User: The target is a bacterial SRPBCC family protein.

Target sequence: MPTYKFQISVPGPLEQVYEHVTGFTDGGLANLKSLEGKHGELVEQEGETYVFKGASEDDPTWRCEYEHPRRRVMRAHESKWADRIDLFESADDSTLWTVEWQPKATGIQAYTQWLGYHIRGKTHLYAEVILPVITHFRDRTTTRHRTMSRRNRRRRQ

Starting minibinder: MNYLDQFSESELRFMLREAKEVERNPIQYVKEDGEPIRVIGNKDAAKIFIKLLIEALERKERERQ

This is the structural model for those sequences.
Amino acid sequence: MPTYKFQISVPGPLEQVYEHVTGFTDGGLANLKSLEGKHGELVEQEGETYVFKGASEDDPTWRCEYEHPRRRVMRAHESKWADRIDLFESADDSTLWTVEWQPKATGIQAYTQWLGYHIRGKTHLYAEVILPVITHFRDRTTTRHRTMSRRNRRRRQ
Amino acid sequence: MNYLDQFSESELRFMLREAKEVERNPIQYVKEDGEPIRVIGNKDAAKIFIKLLIEALERKERERQ
């Protein structure tokens, strides 16, 4: 089955990166309003499994499973979209974050879905999901981040 | 009936162009002042899908004749 994934190094410790990305701590959901904004209202919870109804009519119901601080699985229920897996690994003073999409279709249709996620991942996931996470942890590590970015943009032309 | 036959020729050509880009550059970097993001596009899946798309386009050409 074709899959699609990103990998990125986030400048932050494993637990902090996991909790920021997922909104899930070892004590449960800590950022519920933000998660409901992204995935829709939380409508069911049992153990480590959480069901969000979908942010819009075009979005799936998400069945989420959390394994703090290393893994989250988001299953797209009754959807043409793929399931999503987030993996987190400690790497010195950073965290390697991997996001993988697994198409639910079989046969030739799976390749069509895979290509669709590849196209959307380059534009949507980077701008709206990945970049805010990187920026959040960069801002915490240095006070010069915005000033240097402005100077660097001038040099880049 | 082949799943790809439901798509138009222009849709198939668009998908073919995108799949060829993945085959040529299966690991892509998106840079924004810092550590580059590695996008892994699965070269083997691209090769398989290209073959399927070409076969679908050939079927559409035969049907026009």

All structures and binding changes here are computed predictions, not laboratory measurements. What does L4F+E32Q do to the binder?

Expert: It is predicted to impair binding severely. In the starting design, our reference, binder Leu4 rests against target Ile108, and binder Glu32 against target Tyr126 and Leu131. The variant has no reliable pose, so contacts cannot explain the loss.

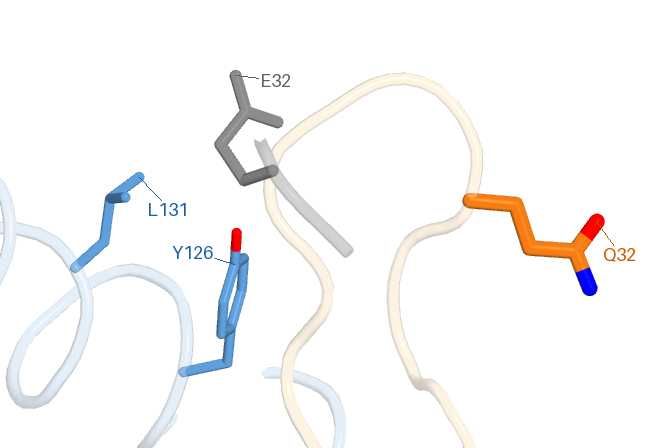
E32Q beside target Tyr126 and Leu131, with the old side chain gray, the new one orange and target residues blue. Dashes in these pictures mark polar contacts in a single prediction; some don't hold up in repeat predictions, and the text doesn't count them.

User: What about N2R+F14Y+D33N+E35K?

Expert: This set is predicted to impair binding. Binder Asp33 has a backbone hydrogen bond to target Arg138, which Asn33 only grazes, although binder Glu32 gains a salt bridge there. Binder Tyr14 keeps the contact with target Ile119, and positions 2 and 35 remain marginal. Added positive charge near that arginine may be unfavorable.

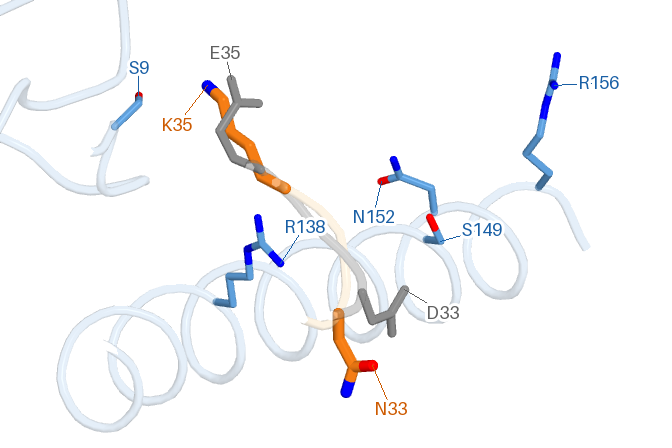
D33N+E35K with target Ser9 and Arg138.

User: How does A19F+I37M+R38Q+I40W fare?

Expert: Predicted binding is greatly impaired, leaving no dependable pose. In the reference, binder Arg38 and Ile40 pair backbone to backbone with target Gln7 and Lys5, while binder Ile37 meets target Phe6, Ile8, Tyr126 and Ile130. The mutations may disturb this strand pairing, or the larger residue 19 may crowd target Leu115.

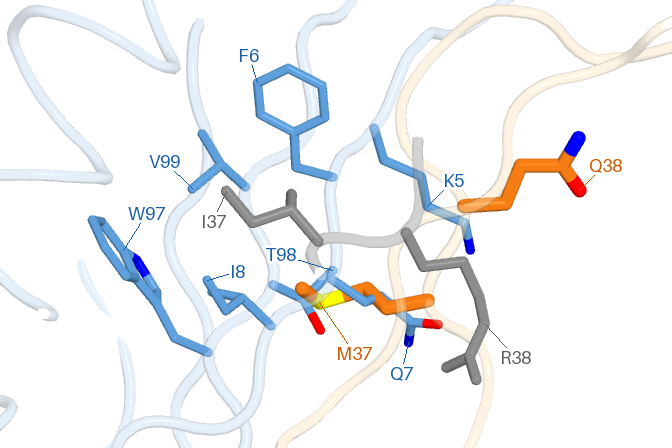
I37M+R38Q with target Lys5, Phe6, Gln7 and Ile8.

User: And N2D+L4M+Q28Y+I40L?

Expert: These mutations are predicted to impair binding sharply. Binder Asn2 and Gln28 hardly reach the target, whereas Leu4 contacts target Ile108 and Ile40 lies across target Lys5 and Gln7. Without a trustworthy new pose, the cause stays open.

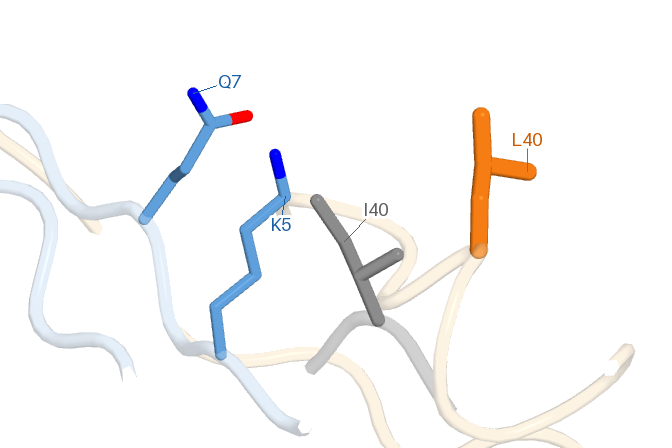
I40L beside target Lys5 and Gln7.

User: What happens with E18K+V22I+E32V+E35V?

Expert: This step is predicted to improve binding and becomes the reference. On the binder's second strand, Glu35 only brushes target Ser9, but Val35 settles against target Ile8 and Ile134. The other three keep their target partners: Leu115 and Ile119 for Lys18, Trp114 and His118 for Ile22, and Tyr126 and Leu131 for Val32. Binder Tyr3 also gains target Thr112. Valine favors strands and plausibly suits this nonpolar surface better than glutamate, though no mutation is tested alone.

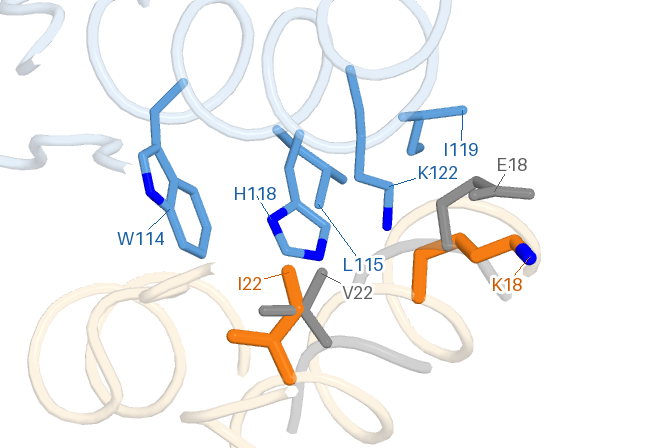
V22I+E18K with target Trp114, Leu115, His118 and Ile119.

User: What does V32W+A46F do?

Expert: It is predicted to impair binding heavily. Binder Trp32 keeps target Tyr126, adds a backbone hydrogen bond to it, and trades Leu131 for Gly121, Lys122 and Ile130. Binder Phe46 presses on target Tyr111 and Trp114, where alanine made little contact. However, binder Lys18, Asn42 and Ala45 lose target Leu115, Trp114 and Pro2, respectively. The big rings may shift the binder out of place.

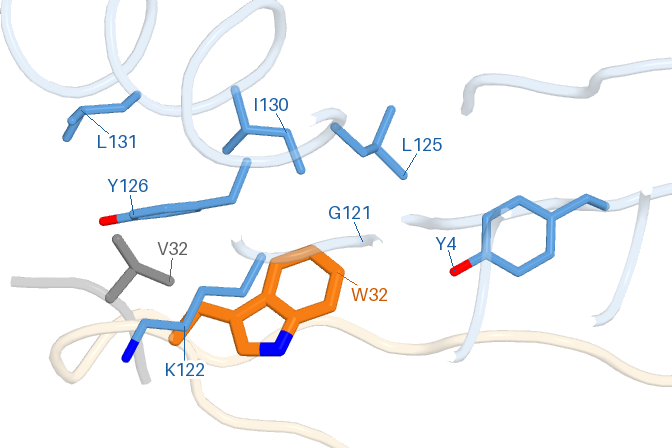
V32W among target Gly121, Lys122, Tyr126, Ile130 and Leu131.

User: How about I37V+R38K?

Expert: The pair is predicted to improve binding and is carried forward. Binder Val37 retains target Phe6 and Ile8 while exchanging Tyr126 for Ile130. Binder Lys38 preserves the backbone pairing with target Gln7, replacing arginine's additional hydrogen bond with packing. Binder Val32 gains target Ile130, and binder Ile40 loses target Gln7. The smaller side chains may seat the strand more snugly.

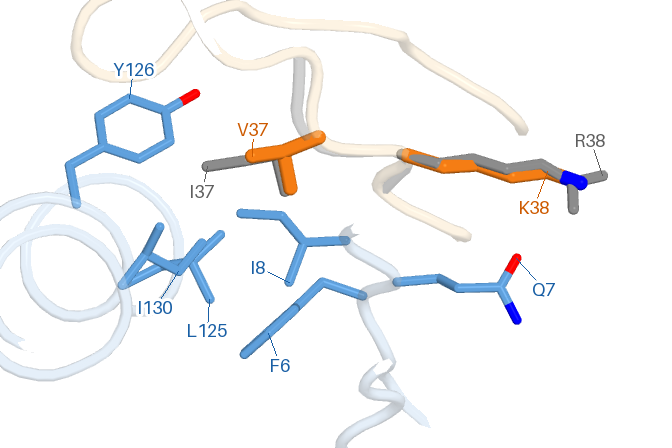
I37V+R38K with target Phe6, Gln7, Ile8 and Ile130.

User: And K18I+I22L+K38E+V39S?

Expert: Together they are predicted to impair binding severely. Binder Ser39 hydrogen-bonds to target Tyr4 instead of packing against it, and binder Glu38 keeps only the backbone bond to target Gln7. Binder residue 18 loses target Ile119, while residue 22 keeps its partners. The new polar bond may be poor compensation for the lost packing.

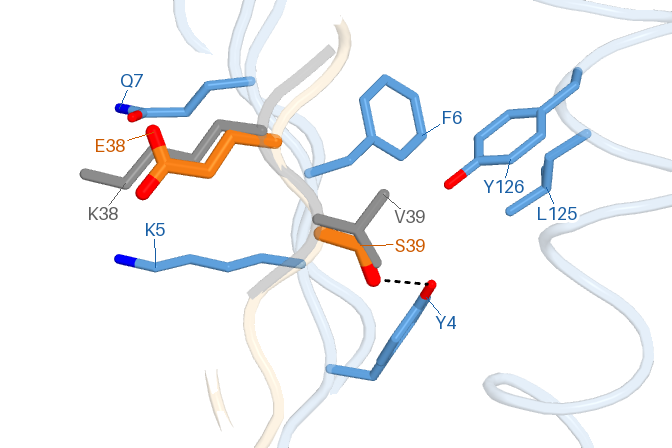
V39S+K38E beside target Tyr4 and Gln7.

User: What comes of V32L+K38N?

Expert: Binding is predicted to be impaired. Binder Val32 touches target Tyr126, Ile130 and Leu131, but Leu32 reaches only the tyrosine. Binder Asn38 keeps the backbone bond to target Gln7 without lysine's packing, and binder Val37 loses target Phe6. Shape may matter here as well as hydrophobicity.

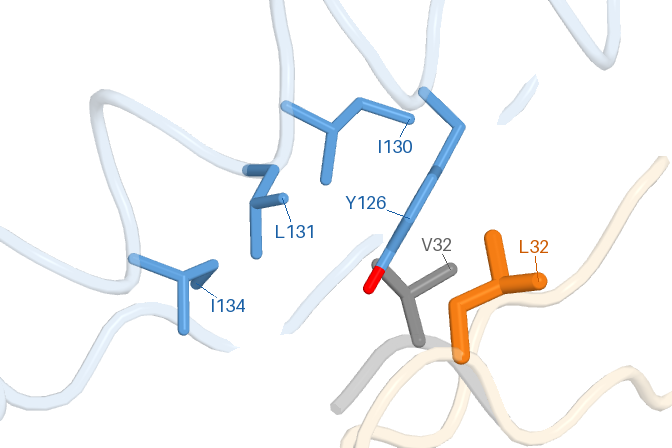
V32L with target Tyr126, Ile130, Leu131 and Ile134.

User: What about Y3L+L4E+F7L+I40V?

Expert: This combination is predicted to impair binding. In the binder's opening loop, Tyr3 spans target Ile108, Gln109 and Thr112, whereas Leu3 retains only Ile108, and Glu4 and Leu7 make no lasting contact. Binder Phe49 also loses target Thr112. Binder Val40 preserves the contacts with target Lys5, so the loop is the likelier cause.

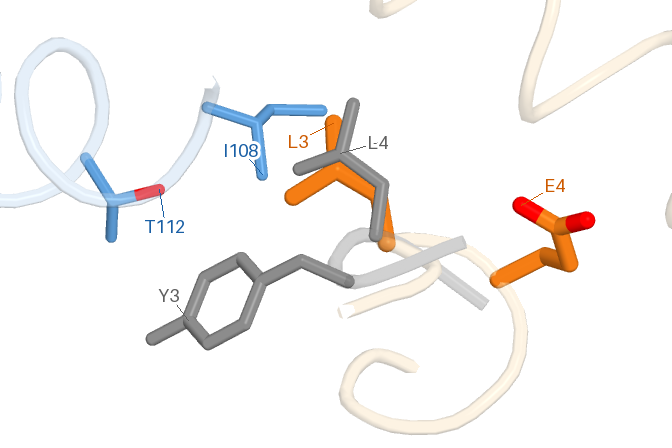
Y3L+L4E near target Ile108 and Thr112.

User: How does K18D+V35S+P36M+I48Q turn out?

Expert: A large impairment of binding is predicted. Binder Ser35 gives up valine's contacts with target Ile8 and Ile134 for a hydrogen bond to target Arg138. The other mutated positions change partners little. Binder Phe14 and Val32 lose target Ile119 and Ile130, respectively, although binder Leu52 gains target Tyr111. Uncovering these isoleucines may be costly.

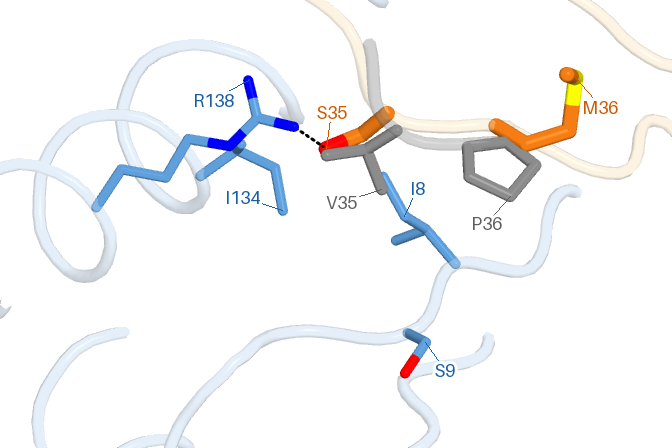
V35S+P36M with target Ile8, Ile134 and Arg138.

User: And L4Y+F7Y+D33Q+V37E?

Expert: The step is predicted to impair binding greatly, and no credible pose emerges. In the reference, binder Val37 sits among target Phe6, Ile8 and Ile130, and binder Asp33 forms a salt bridge with target Arg138. Burying a glutamate and removing that bridge could both hurt, as could the tyrosines in the opening loop.

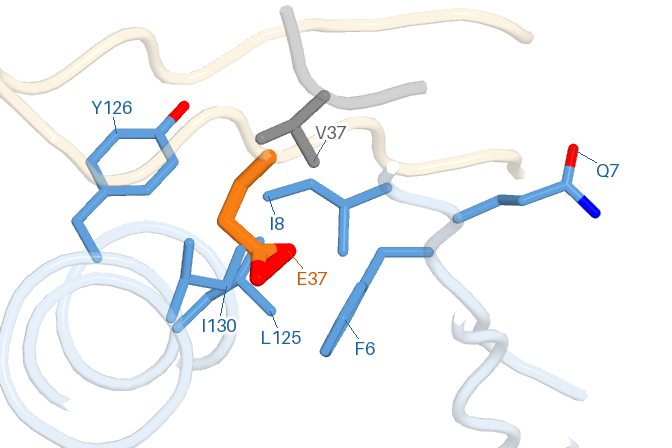
V37E among target Phe6, Ile8 and Ile130.

User: What is the effect of A19L+G34I?

Expert: It is predicted to impair binding drastically. Binder Ala19 only skims target Leu115, and binder Gly34 target Arg138. The variant cannot be placed reliably, but leucine may crowd the helix contact, or the turn between the binder's strands may need glycine's flexibility.

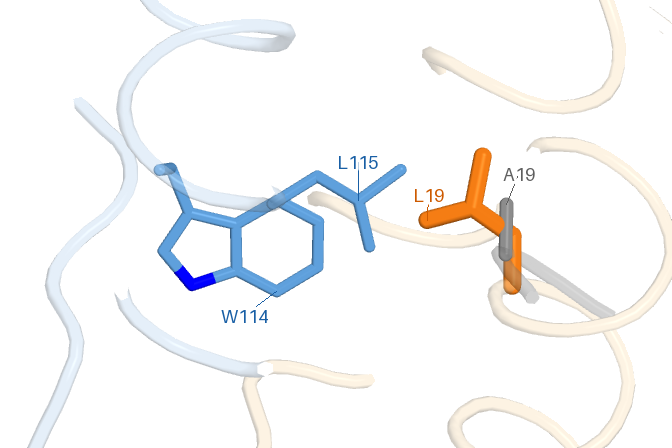
A19L beside target Trp114 and Leu115.

User: What does N42S+F49M do?

Expert: It is predicted to improve binding, giving a new reference. On the binder's second helix, Met49 keeps phenylalanine's target partners, Tyr111, Thr112 and Leu115. Binder Ser42 has less contact with target Trp114 than asparagine, and binder Lys18 and Ala45 lose target Leu115 and Pro2, respectively. Flexible methionine might fit more comfortably, but the contacts do not explain the gain.

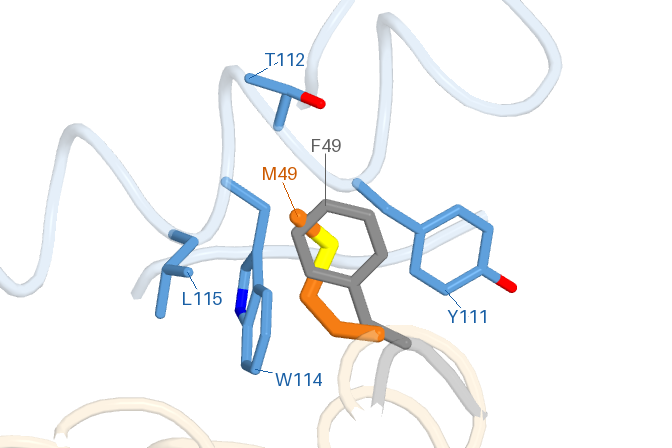
F49M with target Tyr111, Thr112, Trp114 and Leu115.

User: How about L4F+G41K?

Expert: These two are predicted to impair binding strongly. Binder Gly41 scarcely meets target His118, while Lys41 hydrogen-bonds to it and leans on target Tyr4. Binder Phe4 still contacts target Ile108. Despite some gains elsewhere, binder Phe7 and Met49 both lose target Thr112, suggesting that added bulk shifts the fit.

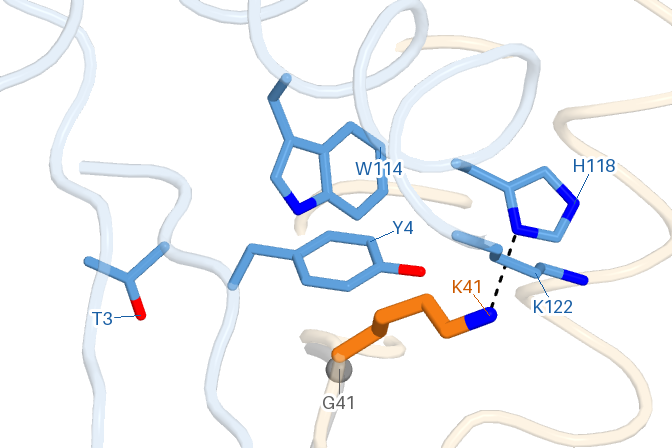
G41K near target Tyr4, Trp114 and His118.

User: And Y3H+L4S+D33E+I48Y?

Expert: Predicted binding is severely impaired. Binder His3 and Ser4 lose the loop's hold on target Ile108. Binder Glu33 keeps target Leu131 and the backbone bond to target Arg138, but loses the salt bridge despite its unchanged charge. Binder Tyr48 still meets target Tyr111. Either loss could contribute.

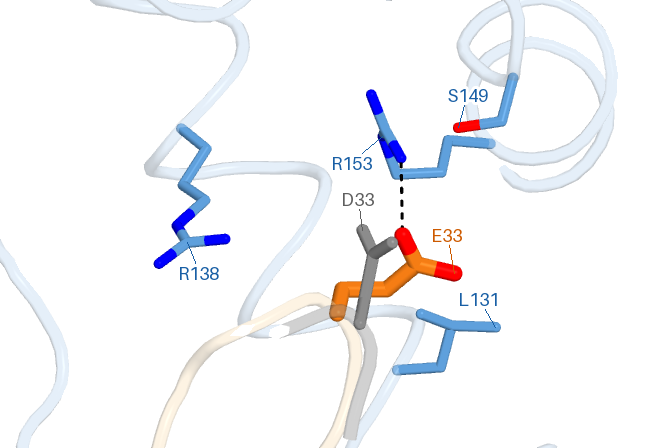
D33E beside target Leu131 and Arg138.

User: What happens with V30I+P36E+G41E+A46V?

Expert: They are predicted to impair binding by a wide margin. In the reference, binder Val30 contacts target Tyr126, while binder Pro36, Gly41 and Ala46 lightly touch target Ile8, His118 and Trp114, respectively. Positions 41 and 46 may lack room for larger residues, but there is no dependable pose to confirm it.

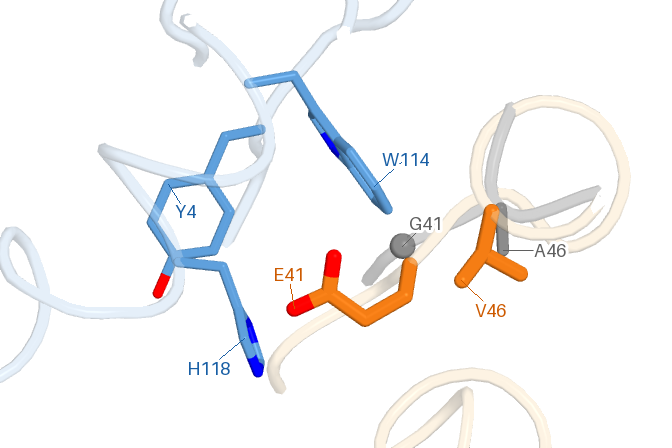
G41E+A46V with target Tyr4, Trp114 and His118.

User: What about N2R+D33V+I40Y+A46L?

Expert: This set is predicted to impair binding sharply, with no reliable pose. Valine cannot form binder Asp33's salt bridge to target Arg138, tyrosine enlarges the strand residue paired with target Lys5, and leucine adds bulk near target Trp114. Their effects cannot be separated.

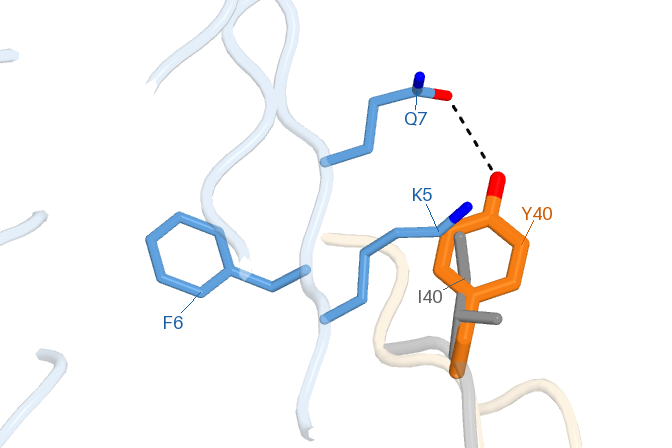
I40Y beside target Lys5, Phe6 and Gln7.

User: Which design is best overall, and what does this target want?

Expert: The best carries E18K+V22I+E32V+E35V+I37V+R38K+N42S+F49M, which together are predicted to improve binding greatly over the start.

Final sequence: MNYLDQFSESELRFMLRKAKEIERNPIQYVKVDGVPVKVIGSKDAAKIMIKLLIEALERKERERQ

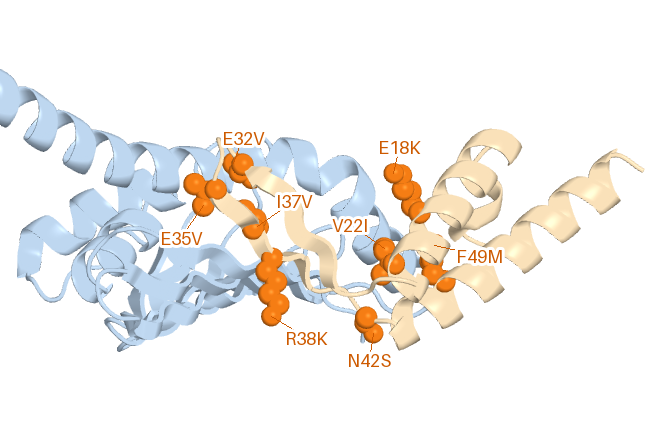
The final complex, with the target pale blue, the binder pale orange and side chains that differ from the start as orange spheres.

The predictions favor a binder strand paired through Lys38 and Ile40 with the backbone of target Gln7 and Lys5. Around it, they favor compact nonpolar side chains: valines at 30, 32, 35, 37 and 39 cover target Tyr4, Phe6, Ile8, Tyr126, Ile130, Leu131 and Ile134. Binder Asp33 adds a salt bridge to target Arg138.

Along the target helix from Ile108 to Ile119, they favor broad, mostly hydrophobic cover. The binder supplies Tyr3, Leu4 and Phe7 from its opening loop, Phe14, Met15, Lys18, Ala19 and Ile22 from its first helix, and Ala45, Ile48, Met49 and Leu52 from its second.

They disfavor designs that enlarge binder positions 19, 34, 41 or 46, put leucine or tryptophan at 32, make the strand valines polar, or replace Tyr3, Leu4, Asp33 or Ile40. Because every step combines mutations, these preferences for individual positions remain inferences.